# Redesigning a minibinder against an archaeal NusA-like factor

The binder covers a stretch of helix and a neighboring strand on its target, an archaeal NusA-like transcription termination signal-binding factor. On this surface, hydrophobic side chains lie among lysines and arginines. Nothing here has been made or assayed; all structures and binding effects are computed predictions.

Target sequence: MKLGNEELRYMRALETVAGVSARDCIIFKNKLVFIINAEGIGKAIGKKGSNVKKLSEKMGKNIELMEYSNDAAEFVKKALGSIRFEKAEILDGEKKAMQLSMDFENRKKLLDNIGRLKKLKEIVKREYNIGDIRVR

Starting binder, 86 residues: SLVEEKGKAVKDAADKFMNGVFDVKDGKYDVTELDKAFNAEFPPILKAFLKVAKKKPGQKKLMKTYKSHEKSLKKLIKKLKKEQAQ

The predicted pose of the binder on its target:
Amino acid sequence: MKLGNEELRYMRALETVAGVSARDCIIFKNKLVFIINAEGIGKAIGKKGSNVKKLSEKMGKNIELMEYSNDAAEFVKKALGSIRFEKAEILDGEKKAMQLSMDFENRKKLLDNIGRLKKLKEIVKREYNIGDIRVR
Amino acid sequence: SLVEEKGKAVKDAADKFMNGVFDVKDGKYDVTELDKAFNAEFPPILKAFLKVAKKKPGQKKLMKTYKSHEKSLKKLIKKLKKEQAQ
């Protein structure tokens, strides 16, 4: 993974505001995503989200913080928040894929936020070399 | 029991067509094929369940849930068709 000058600038701003070093910074069209180790995530958010709000104002972008995990399934579980899945399986092959088992209502919730799934697919590819997320 | 068999058929069909919606979003399936299959398969399955379930006490909530699933799938497929036509 390569970090450009913009990503490095944003990561330095996070360090200044919250005292936290991000693992990664990913720029989307309307959003900036920081990947942060578990021990730093609360500090990055700040009291009542004060650090996230300050960063958002300073950068003129929506900020999302995602907690890193060594386990890709745990990362996805936390990133999906209130959207639940019953099982996550890593399907090995030439390219890895993650298959999520979801009931009807959670699949509907995910479809209502399809941009979130698209972003999550890009992030797991970058962070875990997982080529796709499939929902069943 | 017959109500349980018919209920499972509705649940399985709802899962199948929701999977189809995801496959269309992933570019793996054609929305016209999904719409055709849904209209041919889902309404008869739901009707068969409702016919049996209305005669059994305690099935009102599940009947409402499965009717809602059909409505949700219809709306999702209609939205996908509109997106493709644009």
């Amino acid at each position: 993974m390569k970090l450009g000058n913009e990503e490095l600038r944003y990561m330095r701003a996070l360090e200044t505001v919250a005292g936290v070093s991000a693992r990664d910074c990913i720029i989307f069209k309307n959003k900036l995503v920081f990947i942060i180790n578990a021990e730093g995530i609360g500090k990055a958010i700040g009291k009542k989200g004060s650090n996230v709000k300050k960063l958002s104002e300073k950068m003129g972008k929506n900020i999302e913080l995602m907690e890193y995990s060594n386990d890709a399934a745990e990362f996805v579980k936390k990133a999906l928040g209130s959207i639940r899945f019953e099982k996550a399986e890593i399907l090995d092959g030439e390219k890895k894929a993650m298959q999520l088992s979801m009931d009807f209502e959670n699949r509907k919730k995910l479809l209502d936020n399809i941009g979130r799934l698209k972003k999550l697919k890009e992030i797991v590819k970058r962070e875990y070399n997982i080529g796709d997320i499939r929902v069943r | 029991s017959l109500v349980e068999e018919k209920g499972k058929a509705v649940k399985d069909a709802a899962d199948k067509f929701m999977n189809g919606v995801f496959d269309v979003k992933d570019g793996k399936y054609d929305v016209t094929e999904l719409d055709k299959a849904f209209n041919a398969e889902f309404p008869p399955i739901l009707k068969a369940f409702l016919k049996v379930a209305k005669k059994k006490p305690g099935q009102k909530k599940l009947m409402k849930t499965y009717k809602s699933h059909e409505k949700s799938l219809k709306k999702l497929i209609k939205k996908l068709k509109k997106e493709q036509a644009q």

At the start, binder helix 1 lays Ala14, Met18, Val21 and Phe22 against a patch that includes target Phe104, Leu110, Leu111 and Val135. Binder Asp15, Asp23 and Asp26 form salt bridges with target Arg107, Arg136 and Lys121, respectively. Helix 3 adds contacts with Phe104 and Leu111.

Each candidate is built on and compared with the baseline, the best design up to that point. Replacements are always in the binder, whose contacting residues are numbered below 100; the target residues discussed are all above 100.

## Candidate 1: Phe22Thr and Asp26Glu

The predicted effect of Phe22Thr with Asp26Glu on binding is strongly unfavorable. In helix 1, Phe22 spans target Arg107, Leu110, Leu111 and Val135, whereas the small, polar threonine reaches only Leu111. Binder Leu76 also loses Leu111. Glu26 keeps the salt bridge to Lys121, so the missing ring is the likelier cause. The starting design remains the baseline.

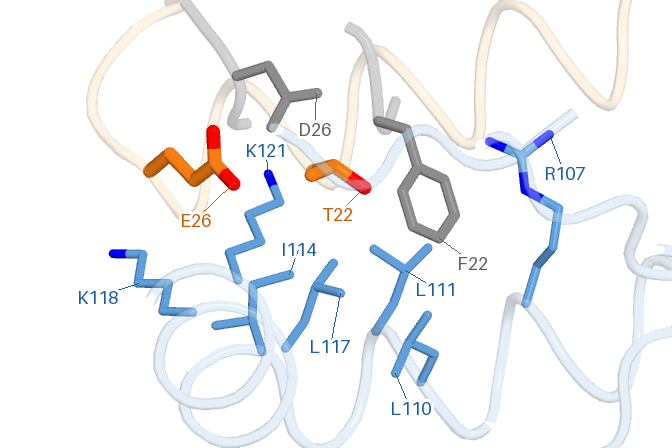
Phe22Thr and Asp26Glu near target Arg107, Leu110, Leu111 and Lys121, with old side chains gray, new ones orange and target residues blue. These views use one predicted model apiece and draw its polar contacts as dashes; the discussion ignores those that don't recur across predictions.

## Candidate 2: Val21Ala and Leu76Phe

Val21Ala with Leu76Phe weakens predicted binding. Both original residues rest on target Leu111, from helices 1 and 3 respectively. Ala21 only grazes it, while Phe76 keeps it and adds Lys108 and Asp112. The wider reach may not make up for thinner cover at position 21. Neither replacement is kept.

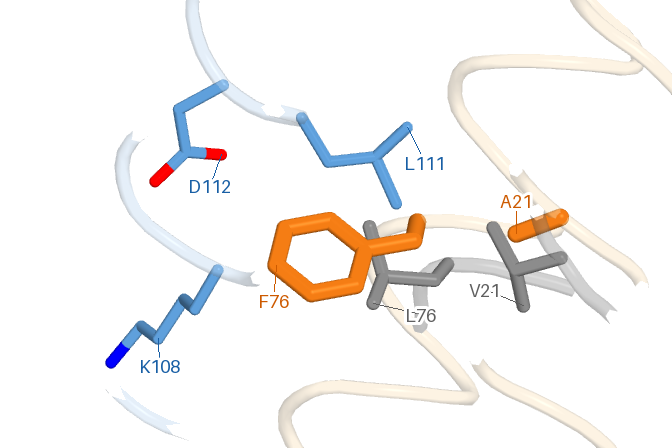
Val21Ala and Leu76Phe beside target Lys108, Leu111 and Asp112.

## Candidate 3: Asn19Ser and Leu76Lys

With Asn19Ser and Leu76Lys, modelled binding deteriorates relative to the baseline. Ser19 preserves the hydrogen bond to target Arg107 but loses Arg136. Lys76 still meets Leu111, and adds Lys108 and a salt bridge to Asp112. That exposed ion pair may be poor compensation for placing a charge beside a leucine, though Ser19 could also contribute. Both are dropped.

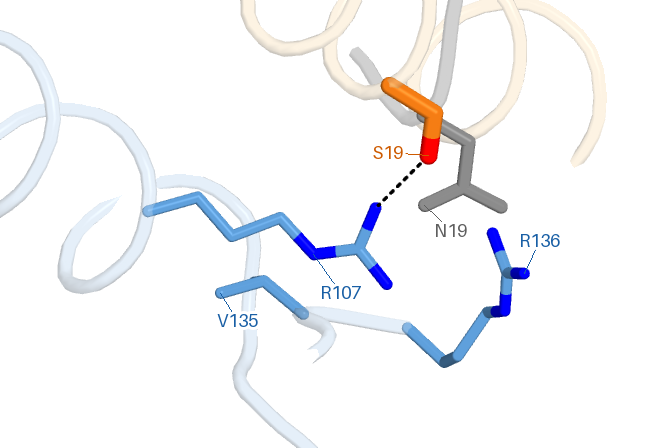
Asn19Ser with target Arg107, Val135 and Arg136.

## Candidate 4: Asn19Gln and Asp23Glu

Asn19Gln and Asp23Glu make no clear difference to predicted binding. Each lengthens a helix 1 side chain by one carbon. Gln19 gives up the hydrogen bond to target Arg107, Glu23 loses the salt bridge to Arg136, and the bridge from Asp15 to Arg107 disappears too. These polar links seem to contribute little in this pose. The baseline stays.

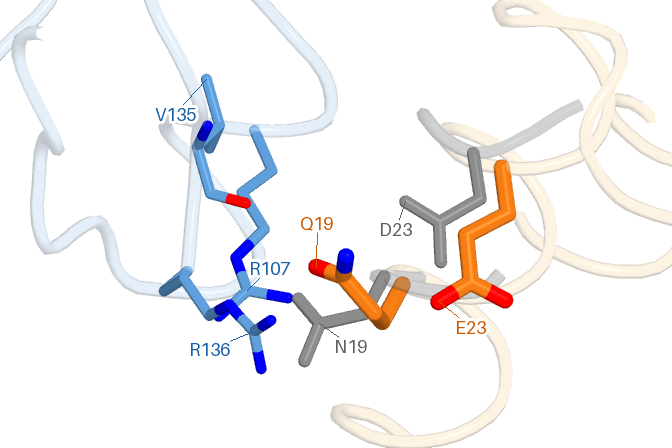
Asn19Gln and Asp23Glu near target Arg107, Val135 and Arg136.

## Candidate 5: His69Tyr

The His69Tyr variant is predicted to bind the target better. In helix 3, histidine touches only target Phe104, while tyrosine also reaches Arg107 and Leu111. The larger ring plausibly covers more nonpolar surface, including the arginine's stem.

The pose shifts as well. Met18 leaves Phe104 and now lies against Arg107, Leu110, Leu111 and Val135. Lys11 gains Phe104 and Asp15 gains Arg136, while Val21 loses Leu111 and Asn19 loses its hydrogen bond to Arg107. This design becomes the baseline.

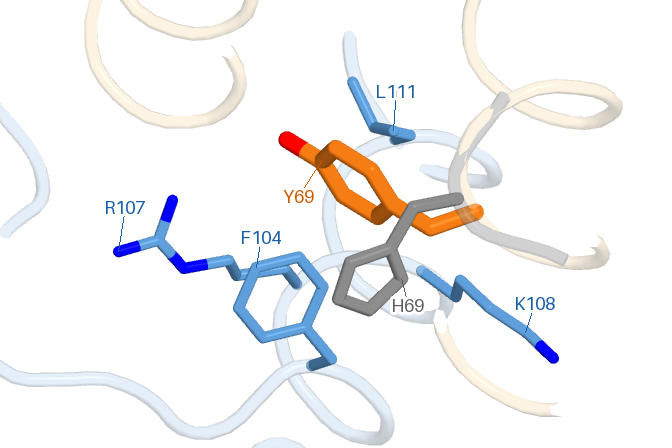
His69Tyr with target Phe104, Arg107, Lys108 and Leu111, the old binder overlaid on the new pose.

## Candidate 6: Asp26Leu and Ser72Asp

With Asp26Leu and Ser72Asp in place, the binder is expected to bind much worse. Leu26 trades the salt bridge to target Lys121 for contacts with Ile114 and Lys118. In helix 3, Ser72 touches Lys108; aspartate forms a salt bridge there but also approaches the like-charged Glu105. The pose shifts, undoing several changes that came with Tyr69. Either replacement could be responsible, and neither is kept.

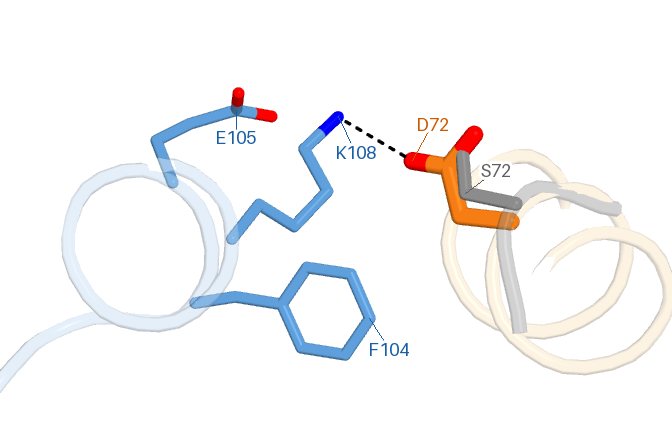
Ser72Asp with target Phe104, Glu105 and Lys108, the old binder overlaid on the new pose.

## Candidate 7: Asp15Glu and Tyr66Leu

For Asp15Glu with Tyr66Leu, the computed effect on binding is unfavorable. The longer acid at position 15 moves its salt bridge from target Arg107 to Arg136. Leu66, in helix 3, still touches Phe104 but offers it no aromatic partner. Phe22 also exchanges Arg134 for Lys121, and Leu76 loses Leu111. The two effects cannot be separated, and the baseline stays.

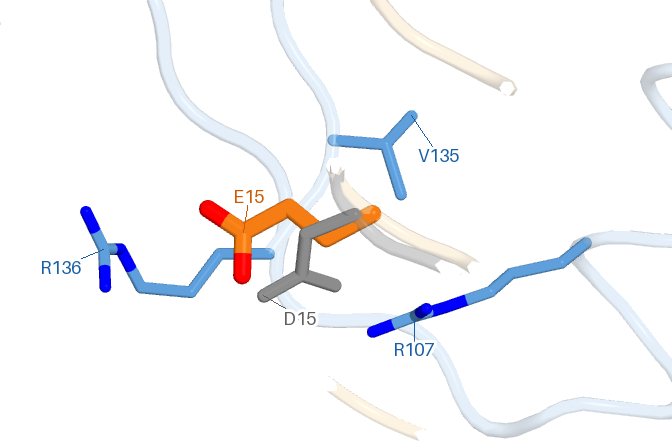
Asp15Glu beside target Arg107, Val135 and Arg136.

## Candidate 8: Met18Phe and Ser72Thr

Met18Phe with Ser72Thr greatly weakens predicted binding. The complex cannot be modelled reliably, so there are no new contacts to interpret. In the baseline, flexible Met18 fits among target Arg107, Leu110, Leu111 and Val135, where a rigid ring may not. A branched residue at position 72, beside Lys108, could also interfere. Both are discarded.

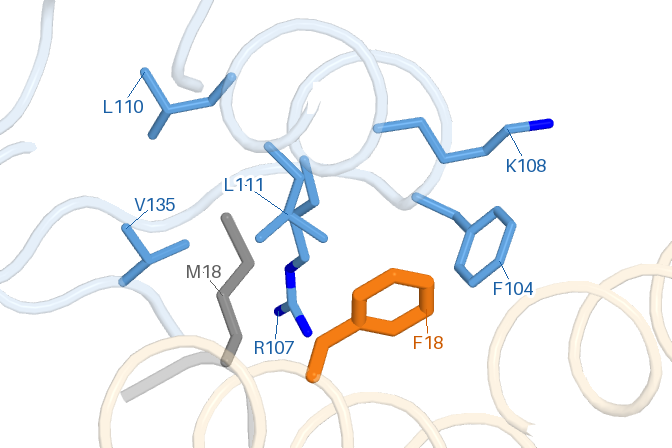
Met18Phe with target Phe104, Arg107, Leu110, Leu111 and Val135.

## Candidate 9: Lys11Gln and Lys61Arg

With Lys11Gln and Lys61Arg, modelled binding falls far below the baseline. Gln11, in helix 1, keeps target Phe104 and removes a positive charge near Arg107. Arg61, in helix 3, turns a glancing contact with Glu105 into a salt bridge. Both look helpful locally and do not explain the result. The cost may lie elsewhere, as Met18 loses Arg107, Val21 loses Ile114 and Phe22 loses Arg134. Neither is kept.

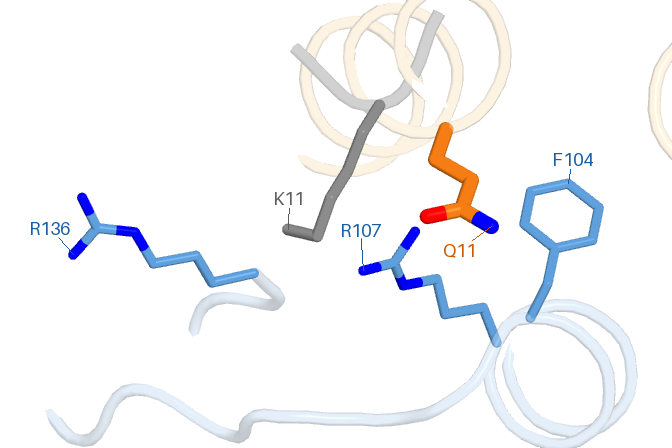
Lys11Gln near target Phe104, Arg107 and Arg136.

## Candidate 10: Val21Ile and Leu76Phe

Val21Ile and Leu76Phe together make the binder bind better in the prediction. Position 21 switches from target Ile114 to Leu111, and Phe76 covers both, as leucine did. Tyr69 and Leu73 no longer touch Leu111. Two larger hydrophobic side chains probably fill this area more snugly, though neither can be credited alone. Phe76 also appeared in candidate 2, so its value may depend on its neighbors. Both join Tyr69 in the new baseline.

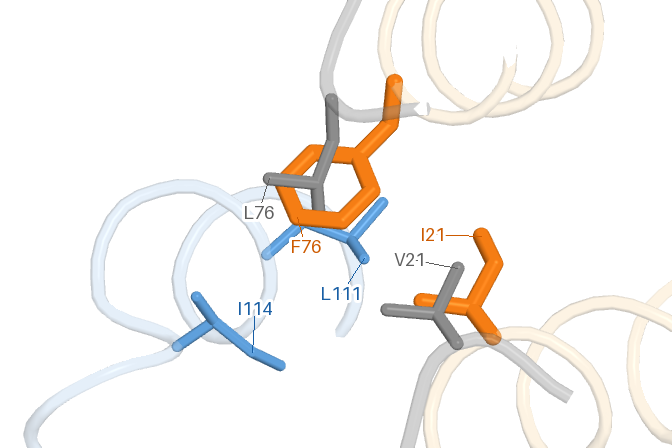
Val21Ile and Leu76Phe against target Leu111 and Ile114.

## Candidate 11: Ala14Leu

The Ala14Leu variant is predicted to bind far worse. Either side chain touches target Phe104, but with leucine the pose shifts. Met18 moves off Leu110 and Val135 toward Phe104 and Lys108, and Asp15 loses Arg136. There seems to be room here only for something small. Ala14 stays.

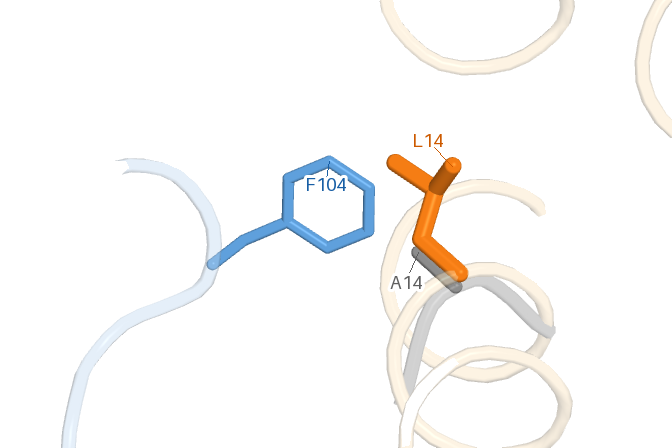
Ala14Leu against target Phe104, the old binder overlaid on the new pose.

## Candidate 12: Tyr69Arg

With Tyr69Arg in place, the binder is expected to bind worse. Tyrosine touches target Phe104, Arg107 and Lys108; arginine keeps only Phe104 and forms a salt bridge with Glu105. The pose shifts, and Met18 again leaves Leu110 and Val135. A neutral ring probably suits the two basic neighbors better than another positive charge does. Tyr69 stays.

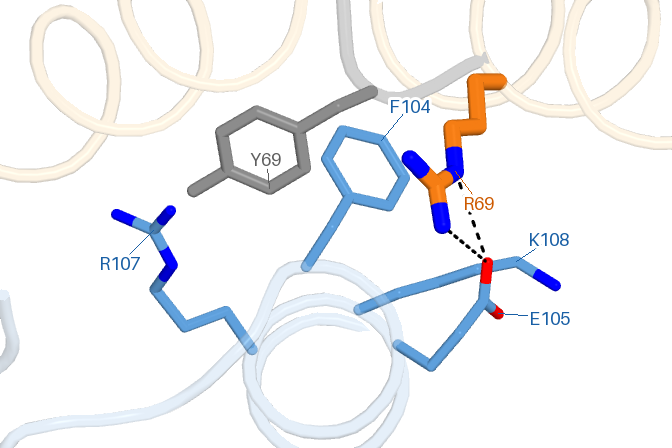
Tyr69Arg among target Phe104, Glu105, Arg107 and Lys108.

## Candidate 13: Ile21Thr

The computed effect of Ile21Thr on binding is strongly unfavorable. Isoleucine sits against target Leu111, which the shorter, polar threonine hardly reaches, and Tyr69 loses Lys108. This single replacement suggests that position 21 needs nonpolar bulk, in line with the earlier alanine. Ile21 stays.

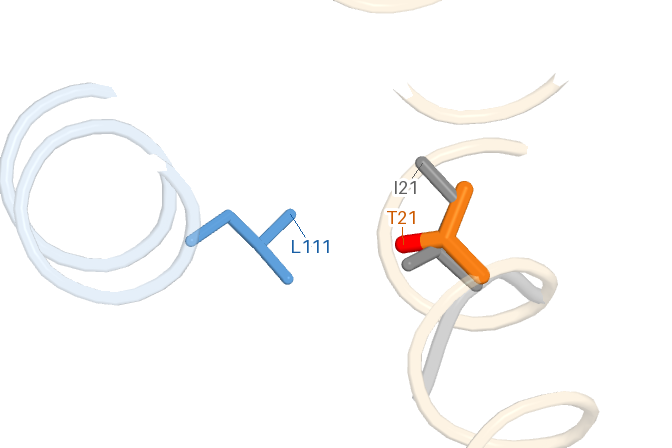
Ile21Thr beside target Leu111, the old binder overlaid on the new pose.

## Candidate 14: Tyr69His

Tyr69His weakens predicted binding. Restoring the original histidine keeps target Phe104 but gives up Arg107 and Lys108. The pose shifts, with Met18 returning to Phe104 at the expense of Leu110 and Val135. As with arginine, this suggests that tyrosine helps set the position of the whole binder. The baseline is unchanged.

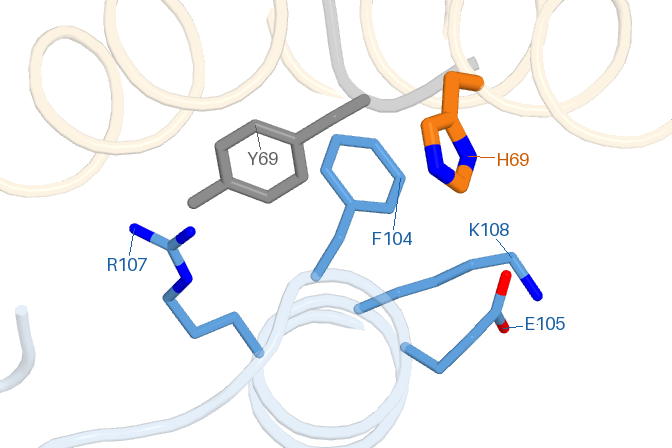
Tyr69His among target Phe104, Glu105, Arg107 and Lys108.

## Candidate 15: Phe22Ile and Asp26Glu

With Phe22Ile and Asp26Glu, modelled binding deteriorates sharply. Phe22 now bridges the target's helix and strand through Ile114, Leu117, Arg134 and Val135, whereas Ile22 meets only Leu111 in a shifted pose. Glu26 retains Lys121 and avoids the like-charged Asp132. Hydrophobicity alone seems insufficient at position 22, although Glu26 may share the blame. Both are dropped.

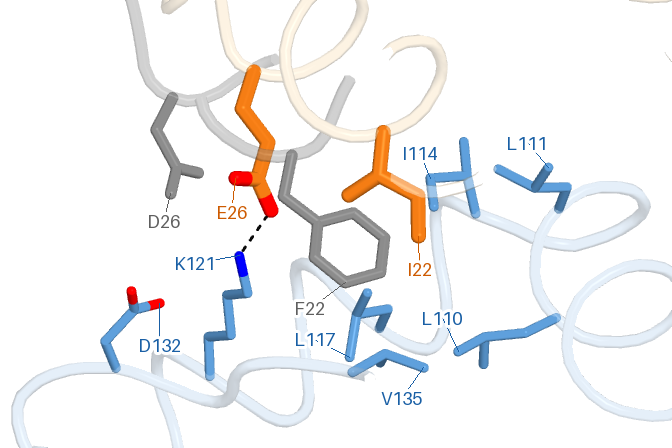
Phe22Ile and Asp26Glu near target Leu111, Ile114, Leu117, Lys121, Asp132 and Val135.

## Candidate 16: Asp15Lys

Asp15Lys makes the binder bind much worse in the prediction. Aspartate forms a salt bridge with target Arg107 and touches Arg136, while lysine merely brushes Arg107. The pose shifts, and Met18 loses Leu110 and Val135. Candidate 4 tolerated losing this bridge in the earlier pose, so repulsion from the two arginines may be the greater problem. Asp15 stays.

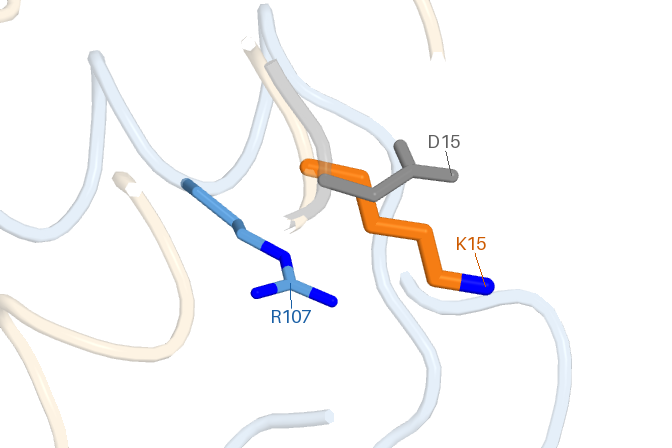
Asp15Lys beside target Arg107, the old binder overlaid on the new pose.

## Candidate 17: Ser72Gly

The Ser72Gly variant is predicted to bind far worse. Serine touches target Lys108, and glycine holds no lasting contact. The pose shifts, again drawing Met18 away from Leu110 and Val135. One small contact hardly explains so large a drop; glycine may also loosen helix 3. Ser72 stays.

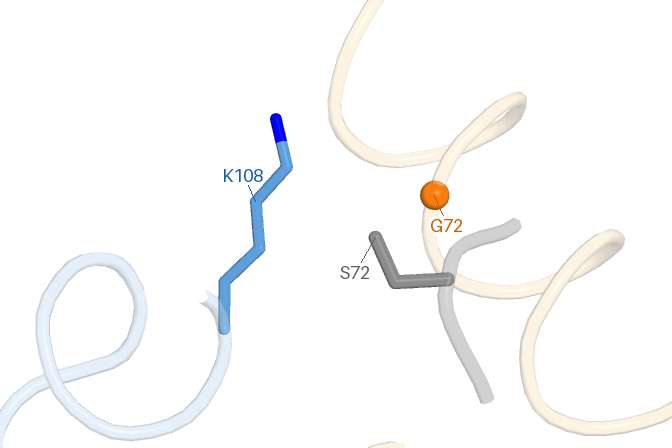
Ser72Gly beside target Lys108.

## Candidate 18: Phe22Ile and Ser72Thr

With Phe22Ile and Ser72Thr in place, the binder is expected to bind much worse. Ile22 keeps target Leu117 and gains Lys121, but loses Ile114, Arg134 and Val135. Thr72 touches Lys108 as serine did. The contacts point toward the lost ring, though threonine is not cleared. Neither is kept.

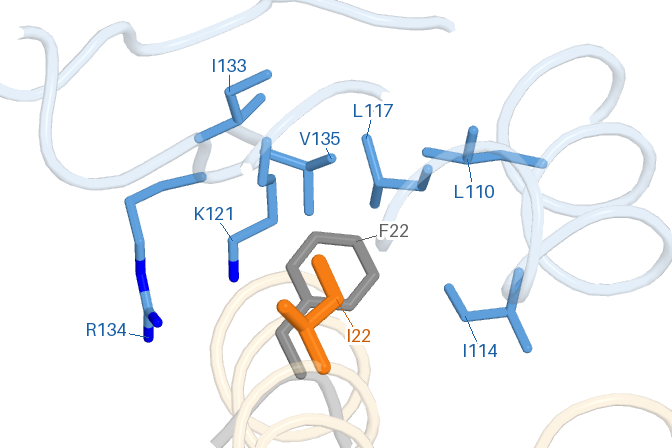
Phe22Ile among target Ile114, Leu117, Lys121, Arg134 and Val135.

## Candidate 19: Ile21Tyr and Asp26Gln

For Ile21Tyr with Asp26Gln, the predicted effect on binding is strongly unfavorable. The binder adopts a different pose. Tyr21 still touches target Leu111, but neutral Gln26 loses the Lys121 salt bridge and only skims Arg134 and Val135. An oversized ring, the lost charge or both could be responsible. The baseline stays.

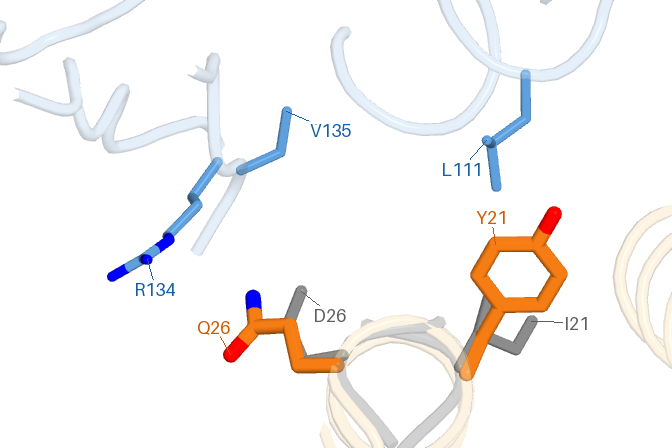
Ile21Tyr and Asp26Gln with target Leu111, Arg134 and Val135, the old binder overlaid on the new pose.

## The design with Val21Ile, His69Tyr and Leu76Phe

Candidate 10 is the best overall. With these three replacements it is predicted to bind far better than the starting design, and its interface is modelled with confidence.

Final sequence: SLVEEKGKAVKDAADKFMNGIFDVKDGKYDVTELDKAFNAEFPPILKAFLKVAKKKPGQKKLMKTYKSYEKSLKKFIKKLKKEQAQ

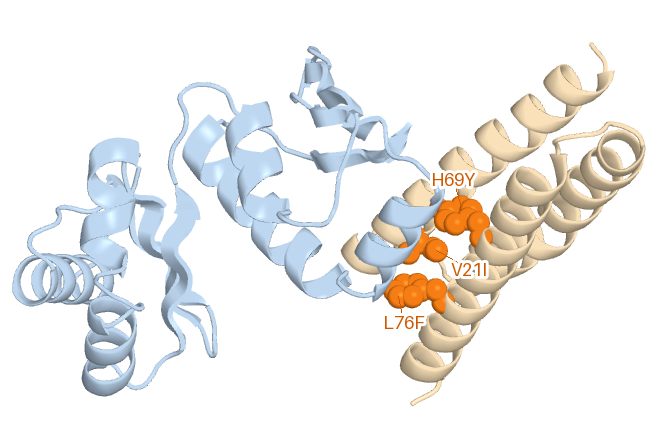
The final complex, with the target pale blue, the binder pale orange and side chains that differ from the start as orange spheres.

## What this target wants

The predictions favor close hydrophobic cover of the target's helix and adjacent strand. Binder Met18 lies on Leu110, Leu111 and Val135, and many poorer candidates pull it off Leu110 and Val135. Phe22 spans Ile114, Leu117, Arg134 and Val135; every candidate lacking this ring fares far worse, though each carries a second replacement. Around Leu111, the favored pair is a medium-sized aliphatic residue, Ile21, with aromatic Phe76.

Near target Phe104, Arg107 and Lys108, the predictions favor tyrosine at position 69 over histidine or arginine, along with small residues at Ala14 and Ser72. At the basic rim they favor keeping Asp15 by Arg107 and, less certainly, Asp26 by Lys121.

The choices to avoid, by these predictions, are bulk at position 14, positive charge at 15, a short polar residue at 21 and glycine at 72. New salt bridges to Glu105, Lys108 or Asp112 appear only in candidates with weaker predicted binding, so they seem a poor trade for a well-seated hydrophobic interface.